# An antibody against a phosphorylated adapter RNA export protein

The starting design is an antibody Fv that rests, mainly through its light-chain loops, against a helical surface of the phosphorylated adapter RNA export protein from Oscillochloridaceae. All structures and binding changes here come from computation, with nothing measured at the bench.

Target, possibly a single domain: MRGSRQRDRRDREEQQRQAEIAQRQAVRKVRQTIEHIATTLGETEERQFAQITRVVEVCGVDESMSLLEETLQIEANGGMMTADGERRRSPGGAYMTLLKKRLKESGRKDDLKRII

Starting design: VH: EVQLLESGGGLVQPGGSLRLSCAASGFTFSKDAMSWVRQAPGKGLEWVSAINGNGGNTYYADSVKGRFTISRDNSKNTLYLQMNSLRAEDTAVYYCAKQSSLDSKFSFWGQGTLVTVSS VL: DIVMTQSPDSLAVSLGERATINCKSSQSVYNEKYKTISLAWYQQKPGQPPKLLIYWTWYQQSGVPDRFSGSGSGTDFTLTISSLQAEDVAVYYCQQYNNYPYTFGQGTKVEIK

Folding the sequences together gives this model.
């Protein structure tokens, strides 16, 4: 009985330790994601970086990186034109255009407001 | 789910020929670049050849250039490797690997097919 | 050709302990067009094809456990397994995908101590 309670306490303490490690890893992954997207898109000014931060925080790592991969595929295939066809969007402009499209099509207006 | 299945391997004498096939499913085959990667028994990985989604661009490792020809039939979702003038050092398991139109990281691999070149 | 050199060639680690694999490229694997580091890691278990673990130096492929992480810059890269599990016994390969020919490191065999 006494040894069983000590074993149970040690199991809970190990579970807590593993949860703390996982939380620190998740925070680092979010930071890495923000930095990677900003660097890759050439979005280095403070306002641009803040917007990418909101994208990652609202949409999460996986969706924000999926958008980046789609953007890079578009850039490799000639880029994205503005609606009037007059110019090629920047990589950051293409990224935000794809984001707006996804959020509108999935009915996530509140998420879009948090980013824009 | 992405599936890649290689076939056409076997035993062949030096100077001989084989044609490998890779049947693809679970993705839009024509959108993605494909590669062949080989592994000699007990050895590491060696990239062999790549082809882009529409088949217009092909690339080869120097060790196989002029002897191997990569091709694809997008109507059959099939990748090919024609191997001519085979040598003992071509003995390996040959893997079919899926890329994207962007880059050559190999996101999915087949199970491989063994080619043995021996007298 | 970009030569990829791994160290160590083999590594024995106790269950639950950290495993660290190093990879060095003979020149930059940074892609100027996409502003990304074209460096990937693969796991190959005995009798199986390789499996993509990490690309862009640090980003985990979908379905890869969080205990696998990648880092590095310039020409020096690291794969870390934070708490080795029995199913992690495999050979690990780094790969550059920046320039043809695409090249792999020679592999690092990871075993349970």
């Amino acid at each position: 009985m006494r040894g069983s309670r000590q074993r149970d306490r040690r199991d809970r303490e190990e579970q807590q330790r593993q949860a703390e490690i996982a939380q620190r890893q998740a925070v680092r992954k979010v930071r890495q994601t923000i930095e990677h997207i900003a660097t890759t898109l050439g979005e280095t000014e403070e306002r641009q970086f803040a917007q990418i931060t909101r994208v990652v925080e609202v949409c999460g790592v996986d969706e924000s990186m999926s958008l980046l991969e789609e953007t890079l595929q578009i850039e490799a295939n000639g880029g994205m034109m503005t609606a009037d066809g007059e110019r090629r969007r920047s990589p950051g402009g293409a990224y935000m255009t794809l984001l707006k499209k996804r959020l509108k099509e999935s009915g996530r207006k509140d998420d879009l407001k948090r980013i824009i | 789910e992405v599936q890649l299945l290689e076939s056409g391997g076997g035993l062949v004498q030096p100077g001989g020929s084989l044609r490998l096939s890779c049947a693809a499913s679970g993705f839009t085959f024509s959108k993605d670049a494909m590669s062949w990667v080989r592994q000699a028994p007990g050895k590491g990985l060696e990239w062999v050849s790549a082809i882009n989604g529409n088949g217009g661009n092909t690339y080869y490792a120097d060790s196989v250039k002029g002897r191997f020809t990569i091709s694809r039939d997008n109507s059959k979702n099939t990748l090919y490797l024609q191997m001519n003038s085979l040598r003992a050092e071509d003995t390996a398991v040959y893997y079919c690997a899926k890329q994207s139109s962007l880059d050559s990281k190999f996101s999915f691999w087949g199970q491989g097919t063994l080619v043995t070149v021996s007298s | 050709d970009i030569v990829m050199t791994q160290s160590p060639d083999s590594l024995a680690v106790s269950l639950g302990e950290r495993a660290t694999i190093n990879c060095k490229s003979s020149q930059s694997v940074y892609n100027e067009k996409y502003k990304t580091i074209s460096l990937a890691w693969y796991q190959q278990k005995p009798g199986q094809p390789p499996k993509l673990l990490i690309y862009w130096t640090w980003y985990q492929q979908s379905g890869v456990p969080d205990r696998f992480s990648g880092s590095g810059s310039g020409t020096d890269f690291t794969l870390t397994i934070s708490s080795l599990q029995a199913e992690d016994v495999a050979v690990y390969y780094c790969q550059q995908y920046n320039n043809y020919p695409y090249t792999f490191g020679q592999g690092t065999k990871v075993e349970i101590k």

Numbering runs sequentially along each chain. Light-chain W56 lies against target H36, M65, L68, E69 and L72, while light-chain W58 covers target Q32, T33, H36 and M65 and hydrogen-bonds to H36. Around them, light-chain Y34 meets target L72 and A76, T36 meets target H36, and Y59 meets target M65. Light-chain Y55 and Q60 hydrogen-bond to target E69 and K29, respectively. Heavy-chain L102 touches target L72.

## Trial 1: Heavy-chain position 103

Q: Heavy-chain D103, in CDR-H3, has no lasting contact with the target. What follows from D to N at position 103?

A: Computed binding goes up, and this becomes the running best. N103 makes no steady contact either, but heavy-chain D32 and the backbones of heavy-chain K31 and S100 now hydrogen-bond to target Q73, while heavy-chain L102 leaves target L72. Removing a negative charge may let the loop settle differently beside an acidic stretch of the target.

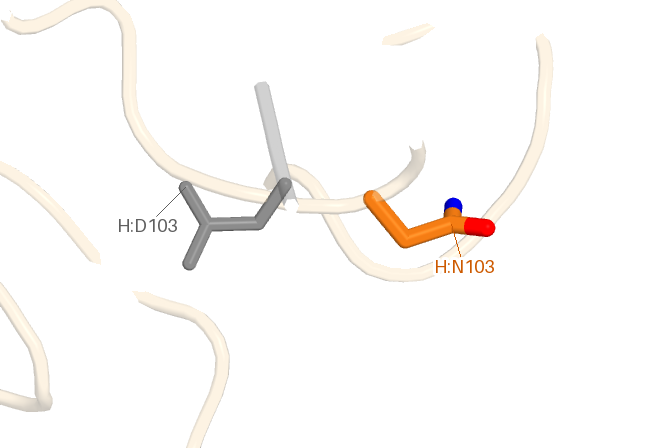
Heavy-chain D to N at position 103, with no target residue near enough to draw; close-ups show old side chains in gray, new ones in orange and target residues in blue. The close-ups each come from a single predicted structure, whose polar contacts are dashed; a bond that most other predictions lack is treated as absent in the text.

## Trial 2: Heavy-chain position 100

Q: Heavy-chain S100, in CDR-H3, hydrogen-bonds to target Q73 through its backbone. How does S to R at position 100 fare?

A: The mutation is predicted to be very harmful. R100 keeps the backbone bond, so the contacts do not explain the drop. Perhaps the bulky arginine is hard to accommodate in this loop.

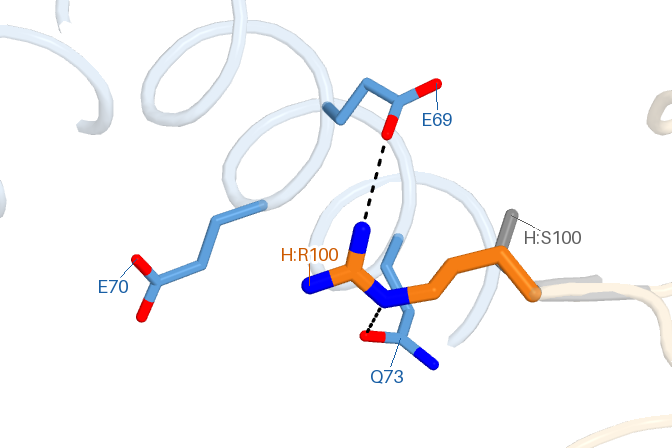
Heavy-chain S to R at position 100, with target E69, E70 and Q73.

## Trial 3: Light-chain position 58

Q: Light-chain W58, in CDR-L2, covers target Q32, T33, H36 and M65 and hydrogen-bonds to H36. What does W to H at position 58 do?

A: Computed binding goes down sharply. The antibody can no longer be placed reliably, so the new contacts are unknown. Histidine is smaller and more polar, and probably cannot replace tryptophan's broad face.

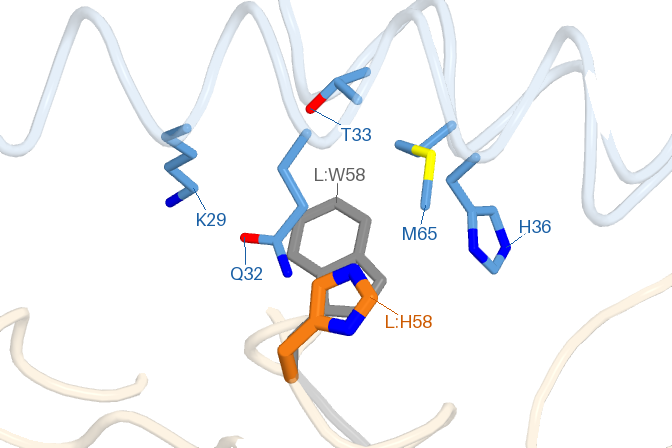
Light-chain W to H at position 58, overlaid on the earlier pose, with target K29, Q32, T33, H36 and M65.

## Trial 4: Light-chain position 38

Q: Light-chain S38, in CDR-L1, has no steady hold on the target. What about S to Y at position 38?

A: This is predicted to be helpful and joins N103 in the running best. Y38 has no lasting target contact itself, but light-chain Y34 now rests against target T40. The added ring may brace the loop in a useful shape.

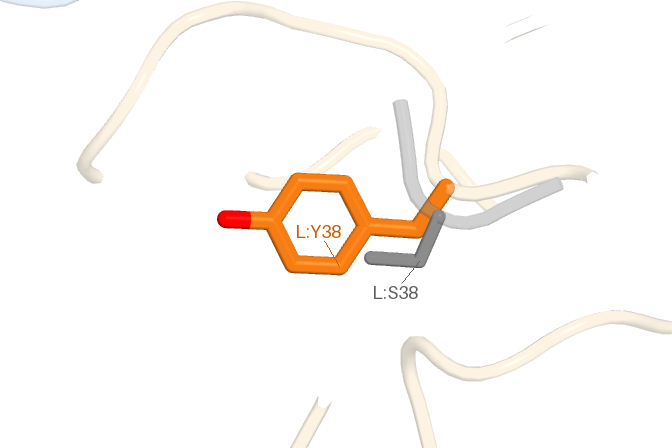
Light-chain S to Y at position 38, with no target residue within drawing range.

## Trial 5: Light-chain position 36

Q: Light-chain T36, in CDR-L1, sits against target H36. What happens with T to E at position 36?

A: Computed binding goes down steeply, and no trustworthy pose emerges. A longer, charged side chain may fit poorly where the compact threonine sat.

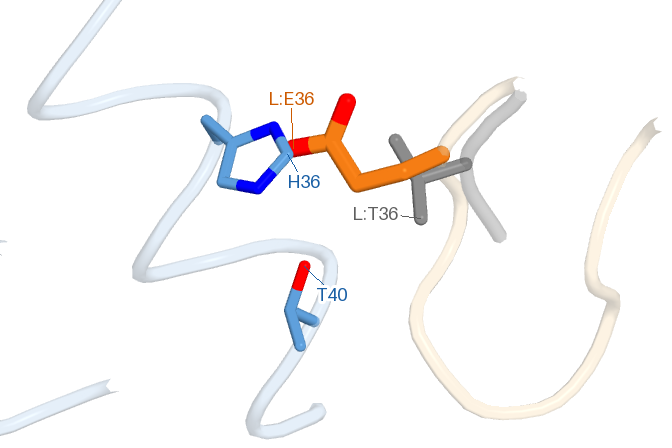
Light-chain T to E at position 36, overlaid on the earlier pose, with target H36 and T40.

## Trial 6: Heavy-chain position 105

Q: In the running best, heavy-chain K105 of CDR-H3 forms a salt bridge with target E69. What is the effect of K to N at position 105?

A: It is predicted to be harmful. The shorter, neutral N105 makes no steady target contact, and losing lysine's particular pairing with the glutamate is a plausible cause.

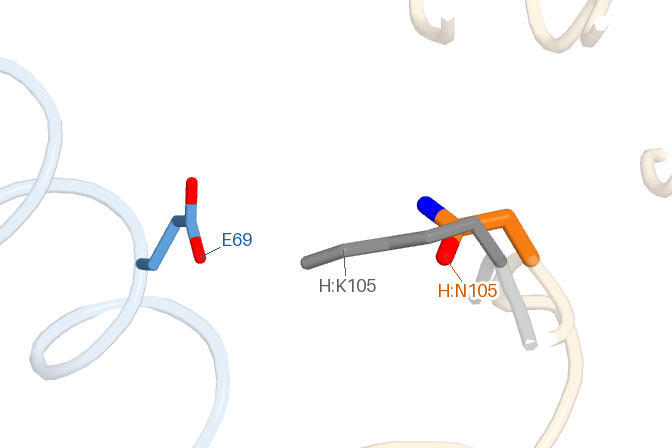
Heavy-chain K to N at position 105, with target E69.

## Trial 7: Heavy-chain position 105

Q: Heavy-chain K105 still pairs with target E69 in the running best. How does K to R at position 105 compare?

A: Computed binding goes down a long way, further than with asparagine. R105 keeps the salt bridge, so the contacts leave this unexplained. Positive charge alone seems insufficient, and arginine's wider tip may suit the space poorly.

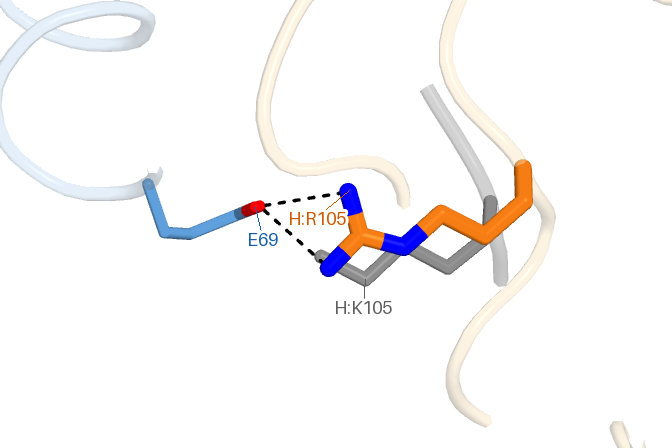
Heavy-chain K to R at position 105, with target E69.

## Trial 8: Light-chain position 59

Q: Light-chain Y59, in CDR-L2, leans on target M65. What comes of Y to N at position 59?

A: The change is predicted to be very harmful. N59 only grazes target H36 and M65. Hydrogen bonds appear from light-chain T36 to target H36 and from light-chain Q60 to target K29, but apparently cannot make up for the lost ring against methionine.

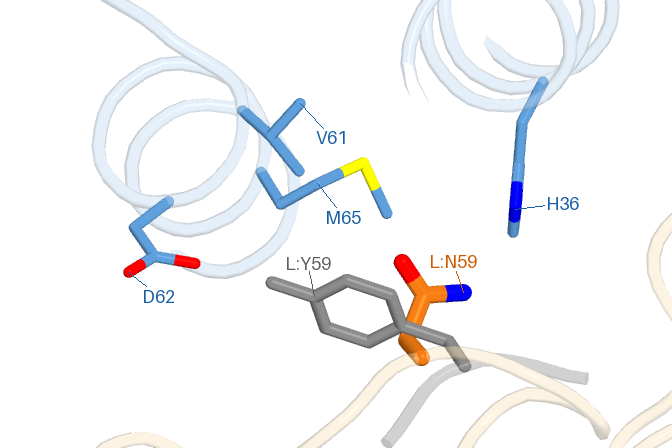
Light-chain Y to N at position 59, with target H36, V61, D62 and M65.

## Trial 9: Light-chain position 36

Q: Light-chain T36 lies against target H36. What does T to K at position 36 bring?

A: Computed binding again goes down sharply, and the antibody's placement becomes uncertain. Since both charges fare badly, the trouble is probably length, or charge of either sign.

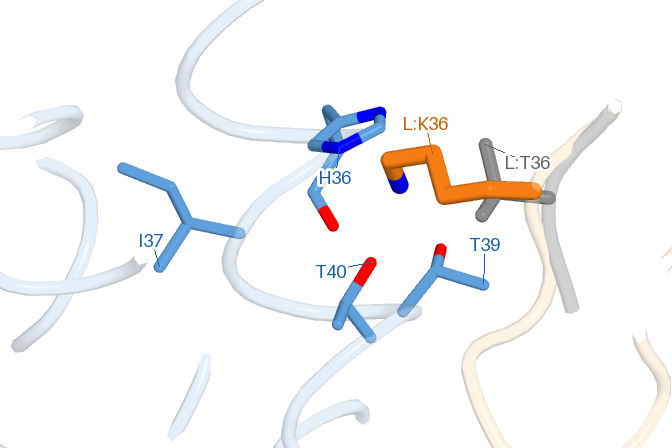
Light-chain T to K at position 36, overlaid on the earlier pose, with target H36, I37, T39 and T40.

## Trial 10: Heavy-chain position 32

Q: Heavy-chain D32, in CDR-H1, hydrogen-bonds to target Q73. Where does D to Y at position 32 lead?

A: Computed binding goes down. Y32 lies against Q73 without the hydrogen bond, suggesting that this glutamine's amide is better served by a short polar partner than by a ring.

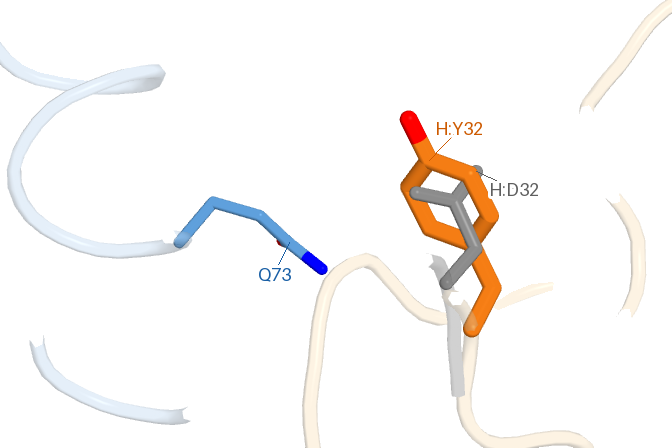
Heavy-chain D to Y at position 32, with target Q73.

## Trial 11: Light-chain position 59

Q: Light-chain Y59 rests on target M65. What about Y to G at position 59?

A: This is predicted to be very harmful, and yields no dependable pose. Glycine may loosen the loop, but like asparagine it also removes the ring, the likelier shared cause.

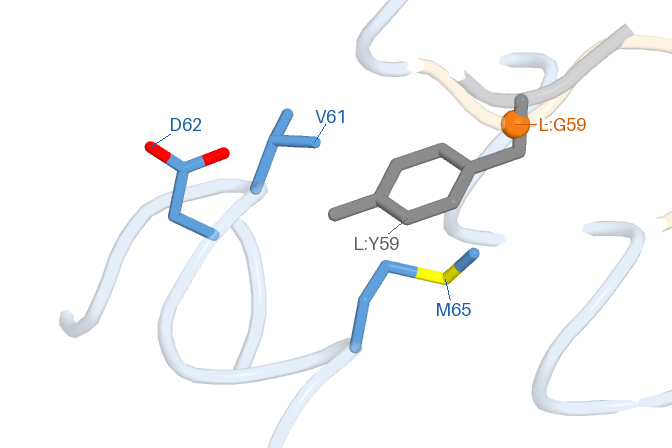
Light-chain Y to G at position 59, with target V61, D62 and M65.

## Trial 12: Light-chain position 57

Q: Light-chain T57, between the CDR-L2 tryptophans, makes no lasting target contact. What does T to S at position 57 do?

A: Computed binding goes up, and S57 is carried forward with N103 and Y38. It has no steady target contact either, but light-chain W58 regains its hydrogen bond to target H36, which had lapsed since the start. Dropping a methyl group may let the neighboring ring seat better.

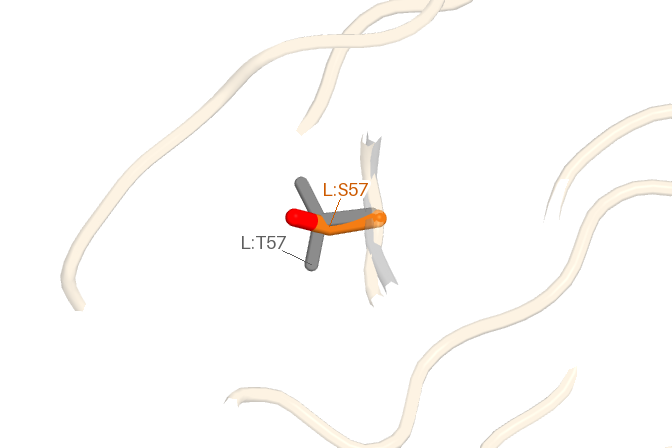
Light-chain T to S at position 57, with no target residue close enough to show.

## Trial 13: Light-chain position 36

Q: Light-chain T36 now both touches target H36 and hydrogen-bonds to it. How does T to S at position 36 fare?

A: It is predicted to be harmless, but brings no gain, so the running best keeps threonine. S36 hydrogen-bonds to target T40 instead. Set beside glutamate and lysine, this suggests that a small, neutral hydroxyl side chain suits the site.

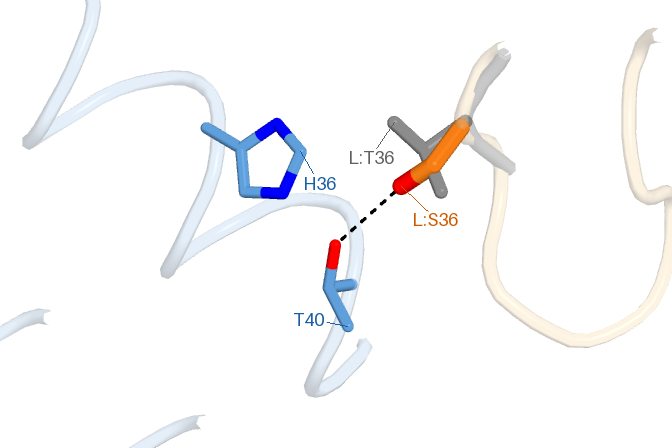
Light-chain T to S at position 36, with target H36 and T40.

## Trial 14: Heavy-chain position 57

Q: Heavy-chain N57, in CDR-H2, has no steady target contact. What follows from N to S at position 57?

A: Computed binding stays about level, and the running best is unchanged. S57 also makes no lasting contact, so this position probably lies outside the working interface.

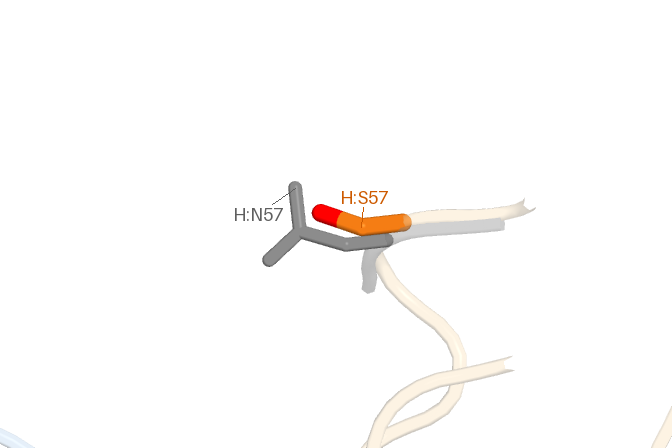
Heavy-chain N to S at position 57, with no target residue near enough to draw.

## The resulting design

The best design overall comes from trial 12 and carries heavy-chain N103 with light-chain Y38 and S57. Its predicted binding is far better than the starting design's, and its interface is modelled with confidence.

Its sequence: VH: EVQLLESGGGLVQPGGSLRLSCAASGFTFSKDAMSWVRQAPGKGLEWVSAINGNGGNTYYADSVKGRFTISRDNSKNTLYLQMNSLRAEDTAVYYCAKQSSLNSKFSFWGQGTLVTVSS VL: DIVMTQSPDSLAVSLGERATINCKSSQSVYNEKYKTIYLAWYQQKPGQPPKLLIYWSWYQQSGVPDRFSGSGSGTDFTLTISSLQAEDVAVYYCQQYNNYPYTFGQGTKVEIK

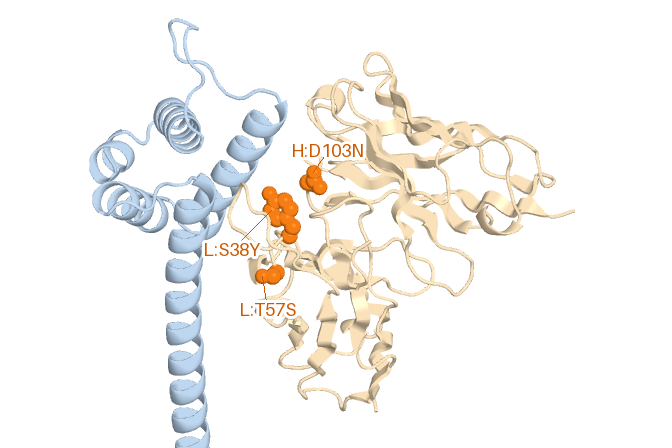
The whole final complex, with the target in pale blue, the antibody in pale orange and side chains that differ from the start as orange spheres.

## What the target wants

The predictions favor large aromatic side chains at light-chain positions 56, 58 and 59, covering the helical patch around target H36 and M65, although W56 itself goes untested. Beside them, they favor threonine or serine at light-chain position 36. Light-chain Y34 and K35, also untested, extend the interface to target T40 and T39.

On the polar side, target E69 pairs with lysine at heavy-chain position 105 and with light-chain Y55. Target Q73 takes hydrogen bonds from aspartate at heavy-chain position 32 and from nearby heavy-chain backbone.

The predictions disfavor shrinking the rings at light-chain positions 58 and 59, long charged side chains at light-chain position 36, arginine at heavy-chain positions 100 and 105, and trading away the polar contacts of heavy-chain D32 or K105. Every computed gain comes from a position with no steady target contact, so the favored approach is to keep the contact residues and adjust the neighbors that probably position them.